Designing a nanobody against a pyridoxal-dependent decarboxylase

The target is a pyridoxal-dependent decarboxylase from Pseudomonadota, possibly just one domain of the enzyme.

Target sequence: NTIGSSEACMLGGMAMKWRWRKRMEAAGKPTDKPNLVCGPVQICWHKFARYWDVELREIPMRPCQLFMDPKRMIEACDENTIGVVPTFG

Starting nanobody: EVQLQASGGGFVQPGGSLRLSCAASGYTDLGPAVGWFRQAPGKEREFVSAILLGFPDSTYYADSVKGRFTISRDNSKNTVYLQMNSLRAEDTATYYCAPGGRVRGRSSSESYNYWGQGTQVTVSS

Modelled complex:
């Protein structure tokens, strides 16, 4: 598990975007509007999204909620979603 | 248009096990999020489990199945599995799998049309 450092976010984000791009190209679909679904996350994921032109779809947490609702995460995904980054705290 | 097909259901005695499979057609990949849902006659469809690709990948379970069911994904086979152990009569239902976005379905009945027919699991003595 390498989550928690700026380098780990960049490498993980690049891996997610690369896998997604391969998937879209195999299906003959555009690759110009990727997004990443997440809860409130560390600044490194915001930086990744900015540098790699990925829309960050941040799902707010309810008061006193410690974990993201899986249904809301699934509902926020679409075919352009490169991956999901859960909130760890 | 992607449809996910659930399979592997059957009849089993209480305490038994089954392994369900969810495979994509139309496209070569399941996408970043796959969820399992179930519906018993006369009841609303309920969330069972989900696996979300990410960094790290994450898995989620409804409280009613936690500790008994395990979701997993085999990328080489483009398939998601639901291992169901210690089955109980209340687990009897039609089980469906759905991709991300399809569960949301643009908030319409079209979401249910994309879920396919599902696979029946019946737990009885």
């Amino acid at each position: 598990n390498t989550i928690g450092s700026s380098e780990a976010c960049m490498l993980g984000g690049m891996a997610m975007k690369w896998r997604w791009r391969k998937r879209m190209e195999a299906a003959g679909k555009p690759t110009d509007k990727p997004n990443l679904v997440c809860g409130p996350v560390q600044i490194c994921w915001h930086k990744f999204a900015r540098y790699w032109d990925v829309e960050l779809r941040e799902i707010p947490m309810r008061p006193c909620q410690l974990f993201m609702d899986p249904k809301r995460m699934i509902e926020a995904c679409d075919e352009n979603t490169i991956g999901v980054v859960p909130t760890f705290g | 248009e992607v449809q996910l097909q659930a399979s592997g259901g059957g009849f089993v005695q209480p305490g038994g096990s089954l392994r369900l499979s969810c495979a994509a057609s139309g496209y070569t990949d399941l996408g970043p999020a796959v969820g399992w849902f179930r519906q018993a006659p006369g009841k609303e469809r309920e969330f069972v489990s989900a696996i979300l690709l990410g960094f790290p990948d994450s898995t989620y379970y409804a409280d009613s199945v936690k500790g008994r069911f395990t979701i997993s994904r085999d990328n080489s086979k483009n398939t998601v599995y639901l291992q169901m152990n210690s089955l109980r009569a209340e687990d009897t239902a039609t089980y469906y799998c759905a991709p991300g976005g399809r569960v949301r379905g643009r908030s319409s009945s079209e979401s249910y049309n994309y879920w396919g027919q599902g696979t029946q699991v019946t737990v009885s003595s």

Numbering runs sequentially along each chain, not by an antibody scheme. The site includes helical residues G12, M16, R23, P70 and M73 to E75, and loop residues C77, T81 and V84. The binder meets it with all three CDR loops and part of its framework.

Nothing here is measured: every structure and outcome is a computed prediction. Each trial makes replacements in the incumbent, the best binder so far, and is judged against it.

Trial 1. L53Y changes a CDR2 residue whose backbone hydrogen-bonds to the backbone of target V84, and S111E a CDR3 residue with no steady contact. The pair is predicted to be neutral, so the incumbent stays. Y53 keeps the bond and packs against target M16 and R19, but binder F55 loses M16, perhaps cancelling the gain.

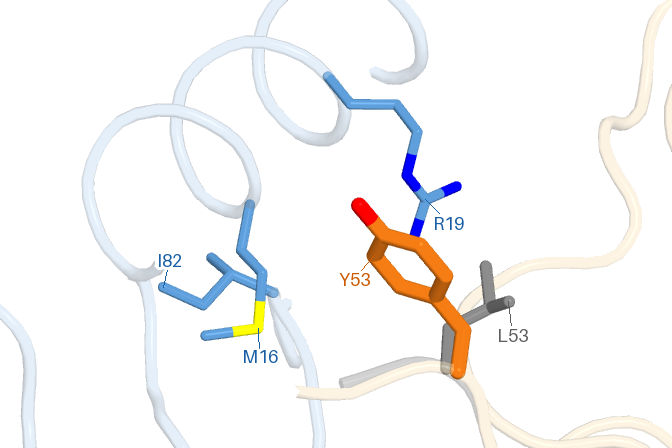
L53Y near target M16, R19 and I82, with the old side chain gray, the new one orange and target residues blue. Only one of the repeated predictions is pictured each time, with dashes for its possible hydrogen bonds; the discussion ignores those that don't recur across predictions.

Trial 2. D29L replaces a CDR1 aspartate that forms a salt bridge with target R23, while P56K changes a CDR2 proline with no lasting contact. The pair is predicted to be deleterious. The variant cannot be placed reliably on the target. Leucine cannot pair with arginine's charge, but losing proline's rigidity could also matter.

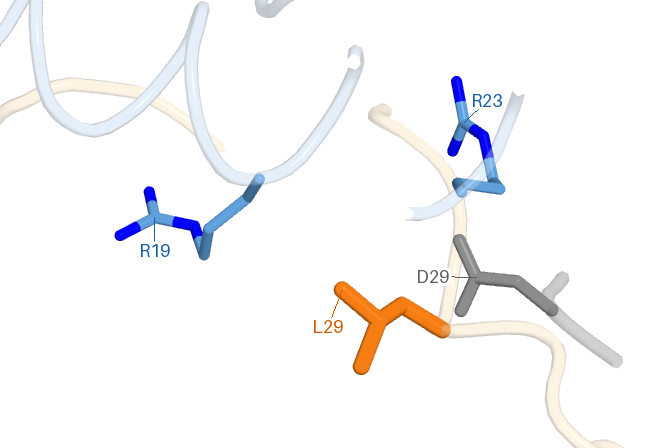
D29L with target R19 and R23.

Trial 3. Y27R replaces a CDR1 tyrosine resting on target A27, and P56R changes the same proline. This variant is expected to be a weaker binder. Its placement is also uncertain. Both trials put a positive charge at 56, a possible common cause, though neither isolates it.

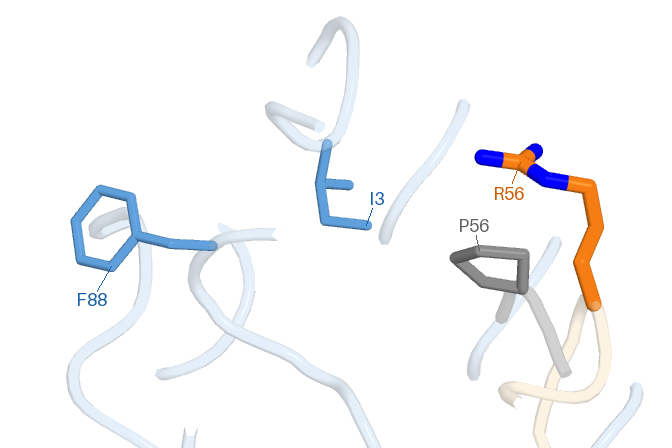
P56R with target I3 and F88.

Trial 4. V103G removes a CDR3 side chain with no steady hold on the target. It is predicted to be tolerated, without gain, and is not kept. Glycine makes no steady contact either, suggesting that the valine is dispensable.

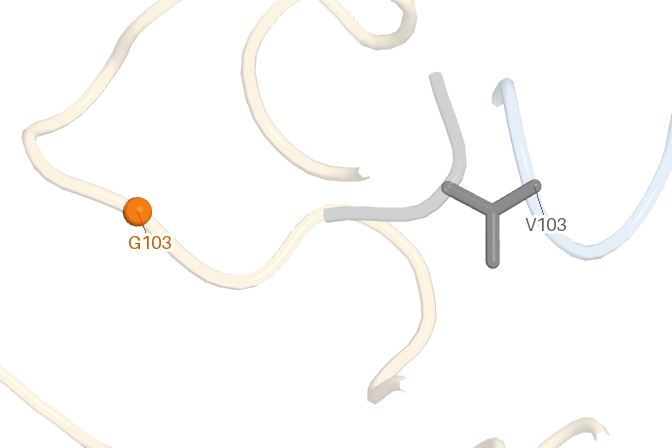
V103G, with the old binder overlaid on the new pose and no target residue near enough to draw.

Trial 5. V103G returns alongside L52S, which shortens a CDR2 leucine lying against target M73 and V84. The pair is predicted to be beneficial and becomes the incumbent. Serine keeps both contacts. Binder F37 gains target I74 and binder S58 gains P86, although F55 loses M16. Since V103G alone is neutral, L52S probably drives the gain, perhaps by letting the binder settle closer.

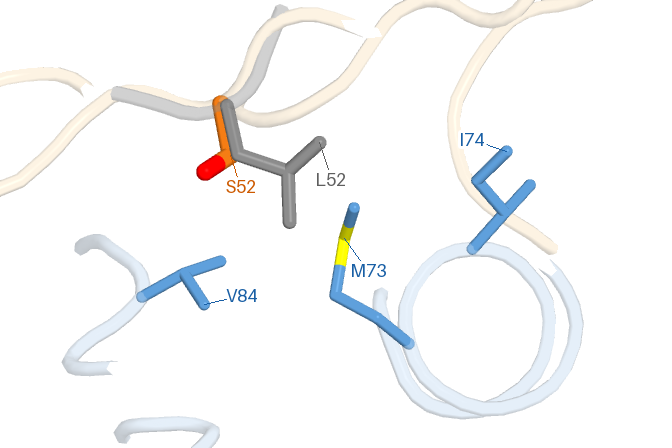
L52S with target M73, I74 and V84.

Trial 6. S52H changes that serine, still against target M73 and V84, and Y112V changes a CDR3 residue without steady contact. The pair is predicted to be highly damaging. No dependable complex emerges. Histidine's ring may crowd the site, or Y112 may be needed to support its own loop.

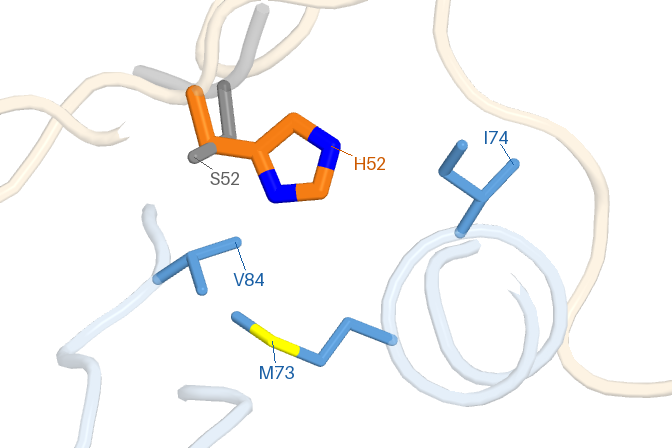
S52H with target M73, I74 and V84.

Trial 7. G54L adds a side chain to a CDR2 glycine that only grazes target M16, R19 and V84. The replacement is predicted to be strongly deleterious. The binding arrangement becomes uncertain. There may be no room for leucine, or the loop may need a backbone shape that favors glycine.

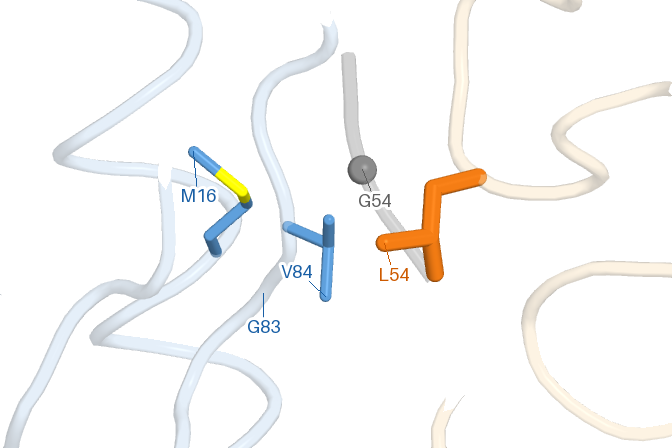
G54L with target M16, G83 and V84.

Trial 8. L53R revisits the residue whose backbone bonds to target V84. The variant is expected to be a stronger binder and becomes the incumbent. R53 keeps the bond and lies against target R23, while binder D29 loses its salt bridge there. Binder F55 gains target M16 and R19, and binder P32 gains D78. Arginines can stack despite their like charges, and the added packing may outweigh the repulsion, but the contacts do not fully explain the gain.

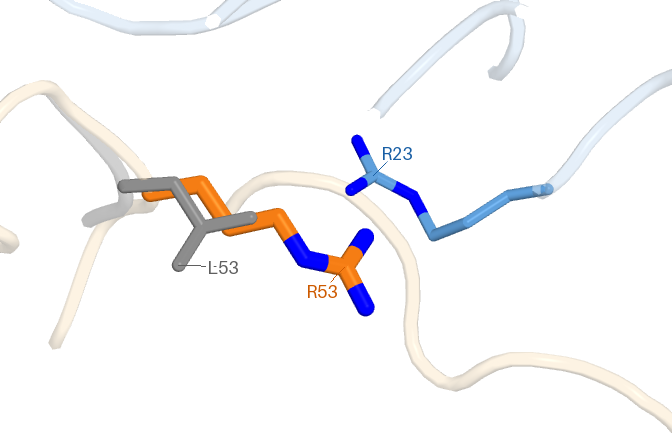
L53R with target R23.

Trial 9. G101L and S108L both alter CDR3, where G101 makes a backbone hydrogen bond with target C77 and S108 has no steady contact. The pair is predicted to be advantageous, and both are carried forward. L101 gives up that bond and packs on target E79. L108 covers target K71, I74 and E75, with a backbone hydrogen bond to E75. Binder F55 trades target A15 and R19 for A8, W45 and a backbone bond with V84. Burying more nonpolar surface probably helps, though neither leucine can be credited alone.

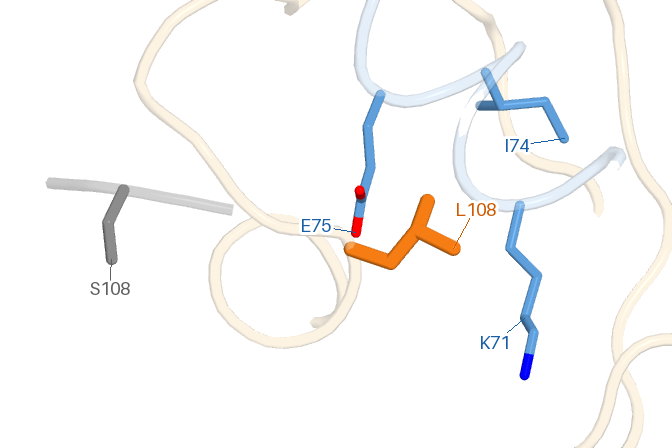
S108L with target K71, I74 and E75, the old binder overlaid on the new pose.

Trial 10. Y27R changes a tyrosine that now has no steady contact, and G54S the glycine skimming target M16, G83 and V84. The pair is predicted to be deleterious. S54 hydrogen-bonds to the backbone of V84, but binder F55 loses target A8, M16 and W45, and R27 sits near the positive target K29. Either the repulsion or the lost packing could outweigh the new bond.

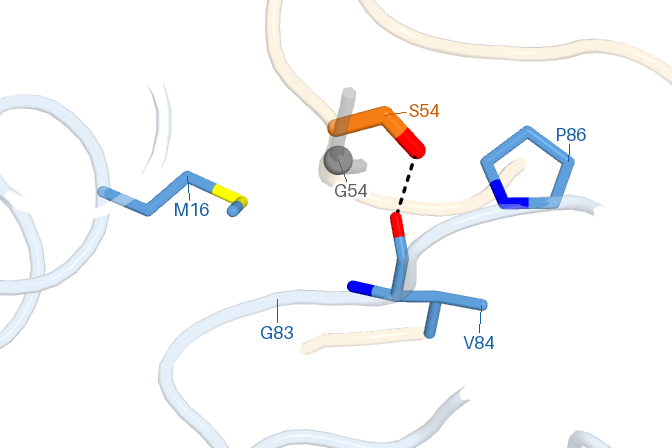
G54S with target M16, G83, V84 and P86.

Trial 11. Y27W enlarges the same tyrosine, and S52D puts a charge on the residue touching target M73 and V84. The variant is expected to be a much weaker binder. W27 finds no steady partner. D52 keeps its contacts, but the binder shifts and its F55 loses target A8, W45 and the bond with V84. Burying a carboxylate against nonpolar residues is a plausible cause.

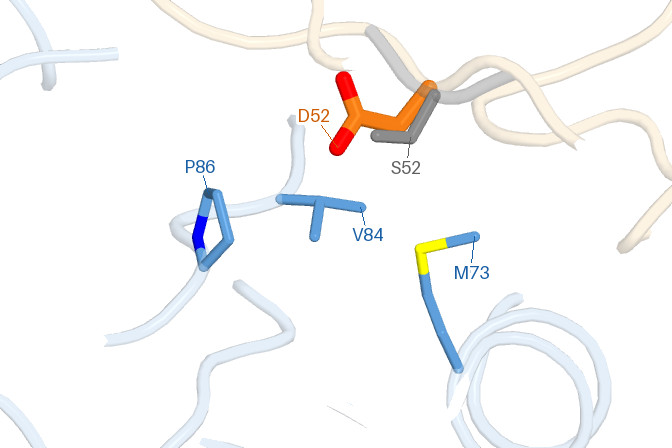
S52D with target M73, V84 and P86.

Trial 12. G100D replaces a CDR3 glycine whose backbone hydrogen-bonds to that of target D78. It is predicted to be severely damaging. The binder no longer has a well-defined position. Such close backbone approach probably leaves little space for a side chain, and nearby acidic residues may add repulsion.

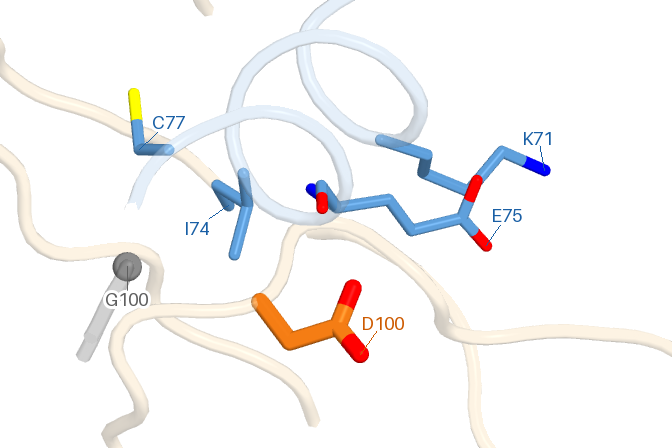
G100D with target K71, I74, E75 and C77, the variant overlaid on the earlier pose.

Trial 13. D29E lengthens the aspartate, which is again paired with target R23. F55A removes a CDR2 ring lying against target A8, G12, M16 and W45. The pair is predicted to be strongly deleterious. E29 preserves the salt bridge, whereas A55 retains only G12 and M16 and loses the backbone bond with V84. The missing ring is therefore the likelier cause.

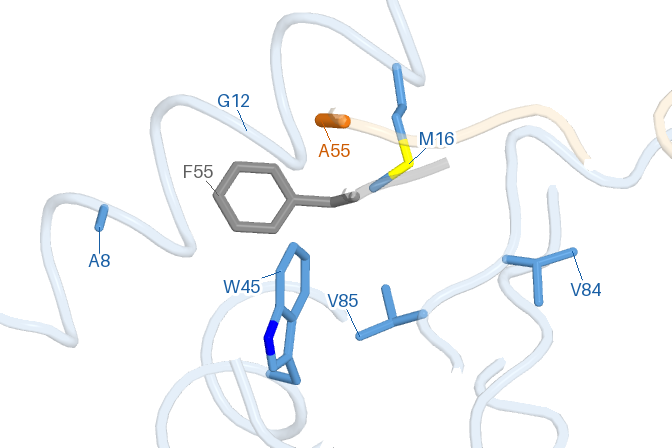
F55A with target A8, G12, M16, W45, V84 and V85.

Trial 14. S107Y enlarges a CDR3 serine that just brushes target E75. A far weaker binder is expected. The modelled placement is unreliable, so contacts offer no explanation, though tyrosine may simply be too bulky.

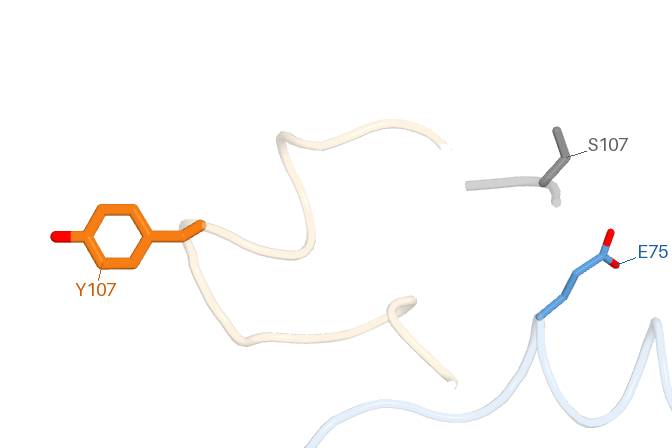
S107Y with target E75, the variant overlaid on the earlier pose.

Trial 15. Y27F removes a hydroxyl from a residue without steady contact, and G100F changes the glycine bonded to target D78. The pair is predicted to be highly damaging. No clear binding mode remains. Both a charged and a nonpolar side chain at 100 now accompany large losses, suggesting a lack of room.

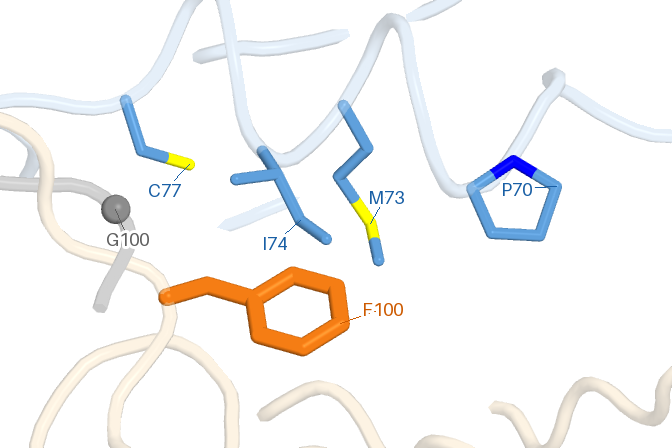
G100F with target P70, M73, I74 and C77.

Trial 16. G35L in CDR1 and A98S in CDR3 enlarge small residues that lightly touch target I74. Together they are predicted to be severely deleterious. The complex is poorly defined. These residues may leave a hollow for I74 that leucine would fill, but the serine could also contribute.

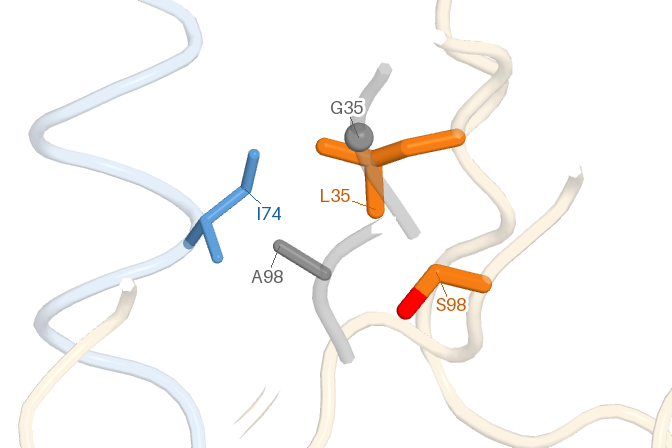
G35L and A98S with target I74.

Trial 17. S52G removes the side chain against target M73 and V84, while G54T adds one beside target M16, G83 and V84. The variant is expected to bind much more weakly. Its position is unresolved. Every replacement of G54 has accompanied a loss, making threonine a suspect, although S52G may also cost packing.

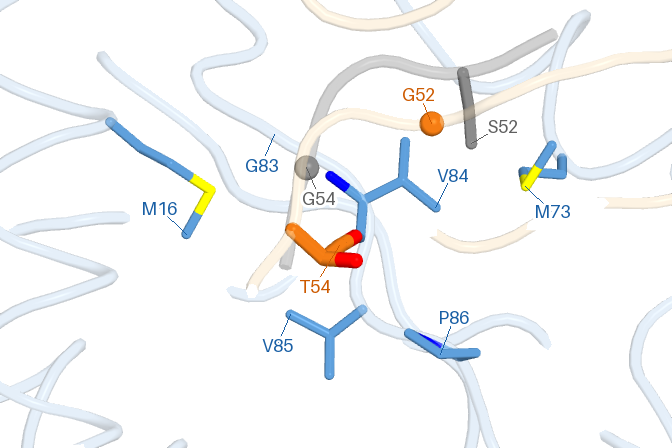
G54T and S52G with target M16, M73, G83, V84, V85 and P86.

Trial 18. G103P changes a glycine that now shares a backbone hydrogen bond with target C77, and L108T shortens the leucine on target K71, I74 and E75. The pair is predicted to be very damaging. No trustworthy arrangement is found. Proline restricts the backbone and cannot donate a hydrogen bond, while threonine offers less nonpolar surface, so either could be responsible.

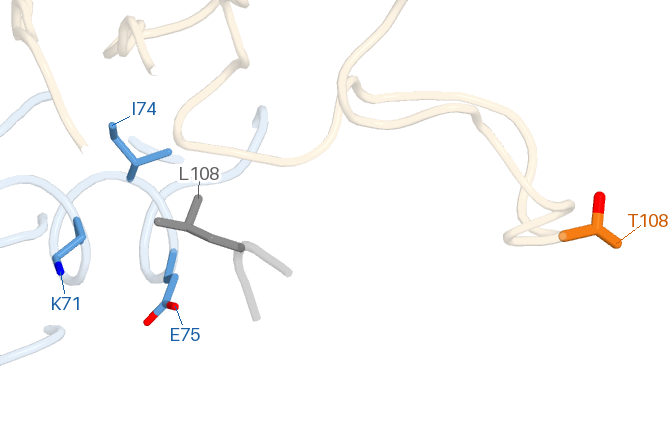
L108T with target K71, I74 and E75, the variant overlaid on the earlier pose.

The best design is the incumbent from trial 9, carrying L52S, L53R, G101L, V103G and S108L. It is expected to be a far stronger binder than the start, and its interface is modelled with confidence.

Final nanobody: EVQLQASGGGFVQPGGSLRLSCAASGYTDLGPAVGWFRQAPGKEREFVSAISRGFPDSTYYADSVKGRFTISRDNSKNTVYLQMNSLRAEDTATYYCAPGLRGRGRSLSESYNYWGQGTQVTVSS

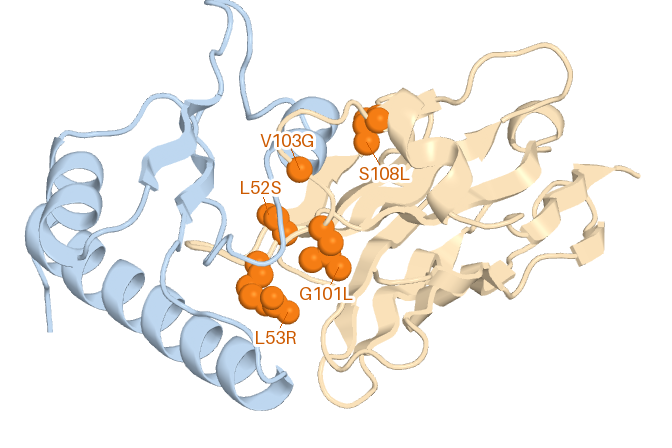
The whole final complex, with the target pale blue, the binder pale orange and side chains differing from the start as orange spheres.

The predictions favor a binder that combines nonpolar packing with close backbone contact. In CDR2, they favor a large aromatic at 55 against target A8, G12, M16 and W45, and a small, uncharged serine at 52 against M73 and V84. Arginine is preferred at 53, beside target R23, which also pairs with binder D29. The backbones of 53 and 55 bond to target V84.

In CDR3, the favored pattern is glycine at 100 and 103, bonding to the backbones of target D78 and C77, with leucines at 101 and 108 covering E79 and K71, I74 and E75. Framework residues F37, F47 and Y60 supply aromatic packing along target P70 to I74, although they are not varied here.

The clearest things to avoid are added side chains at binder G54 and G100, and bulk at S107. Paired replacements argue less directly against charge or a ring at 52, positive charge at 56, bulk at 35, proline at 103, and trimming F55 or L108. Where the binder only grazes this target, the predictions often favor keeping the residue small.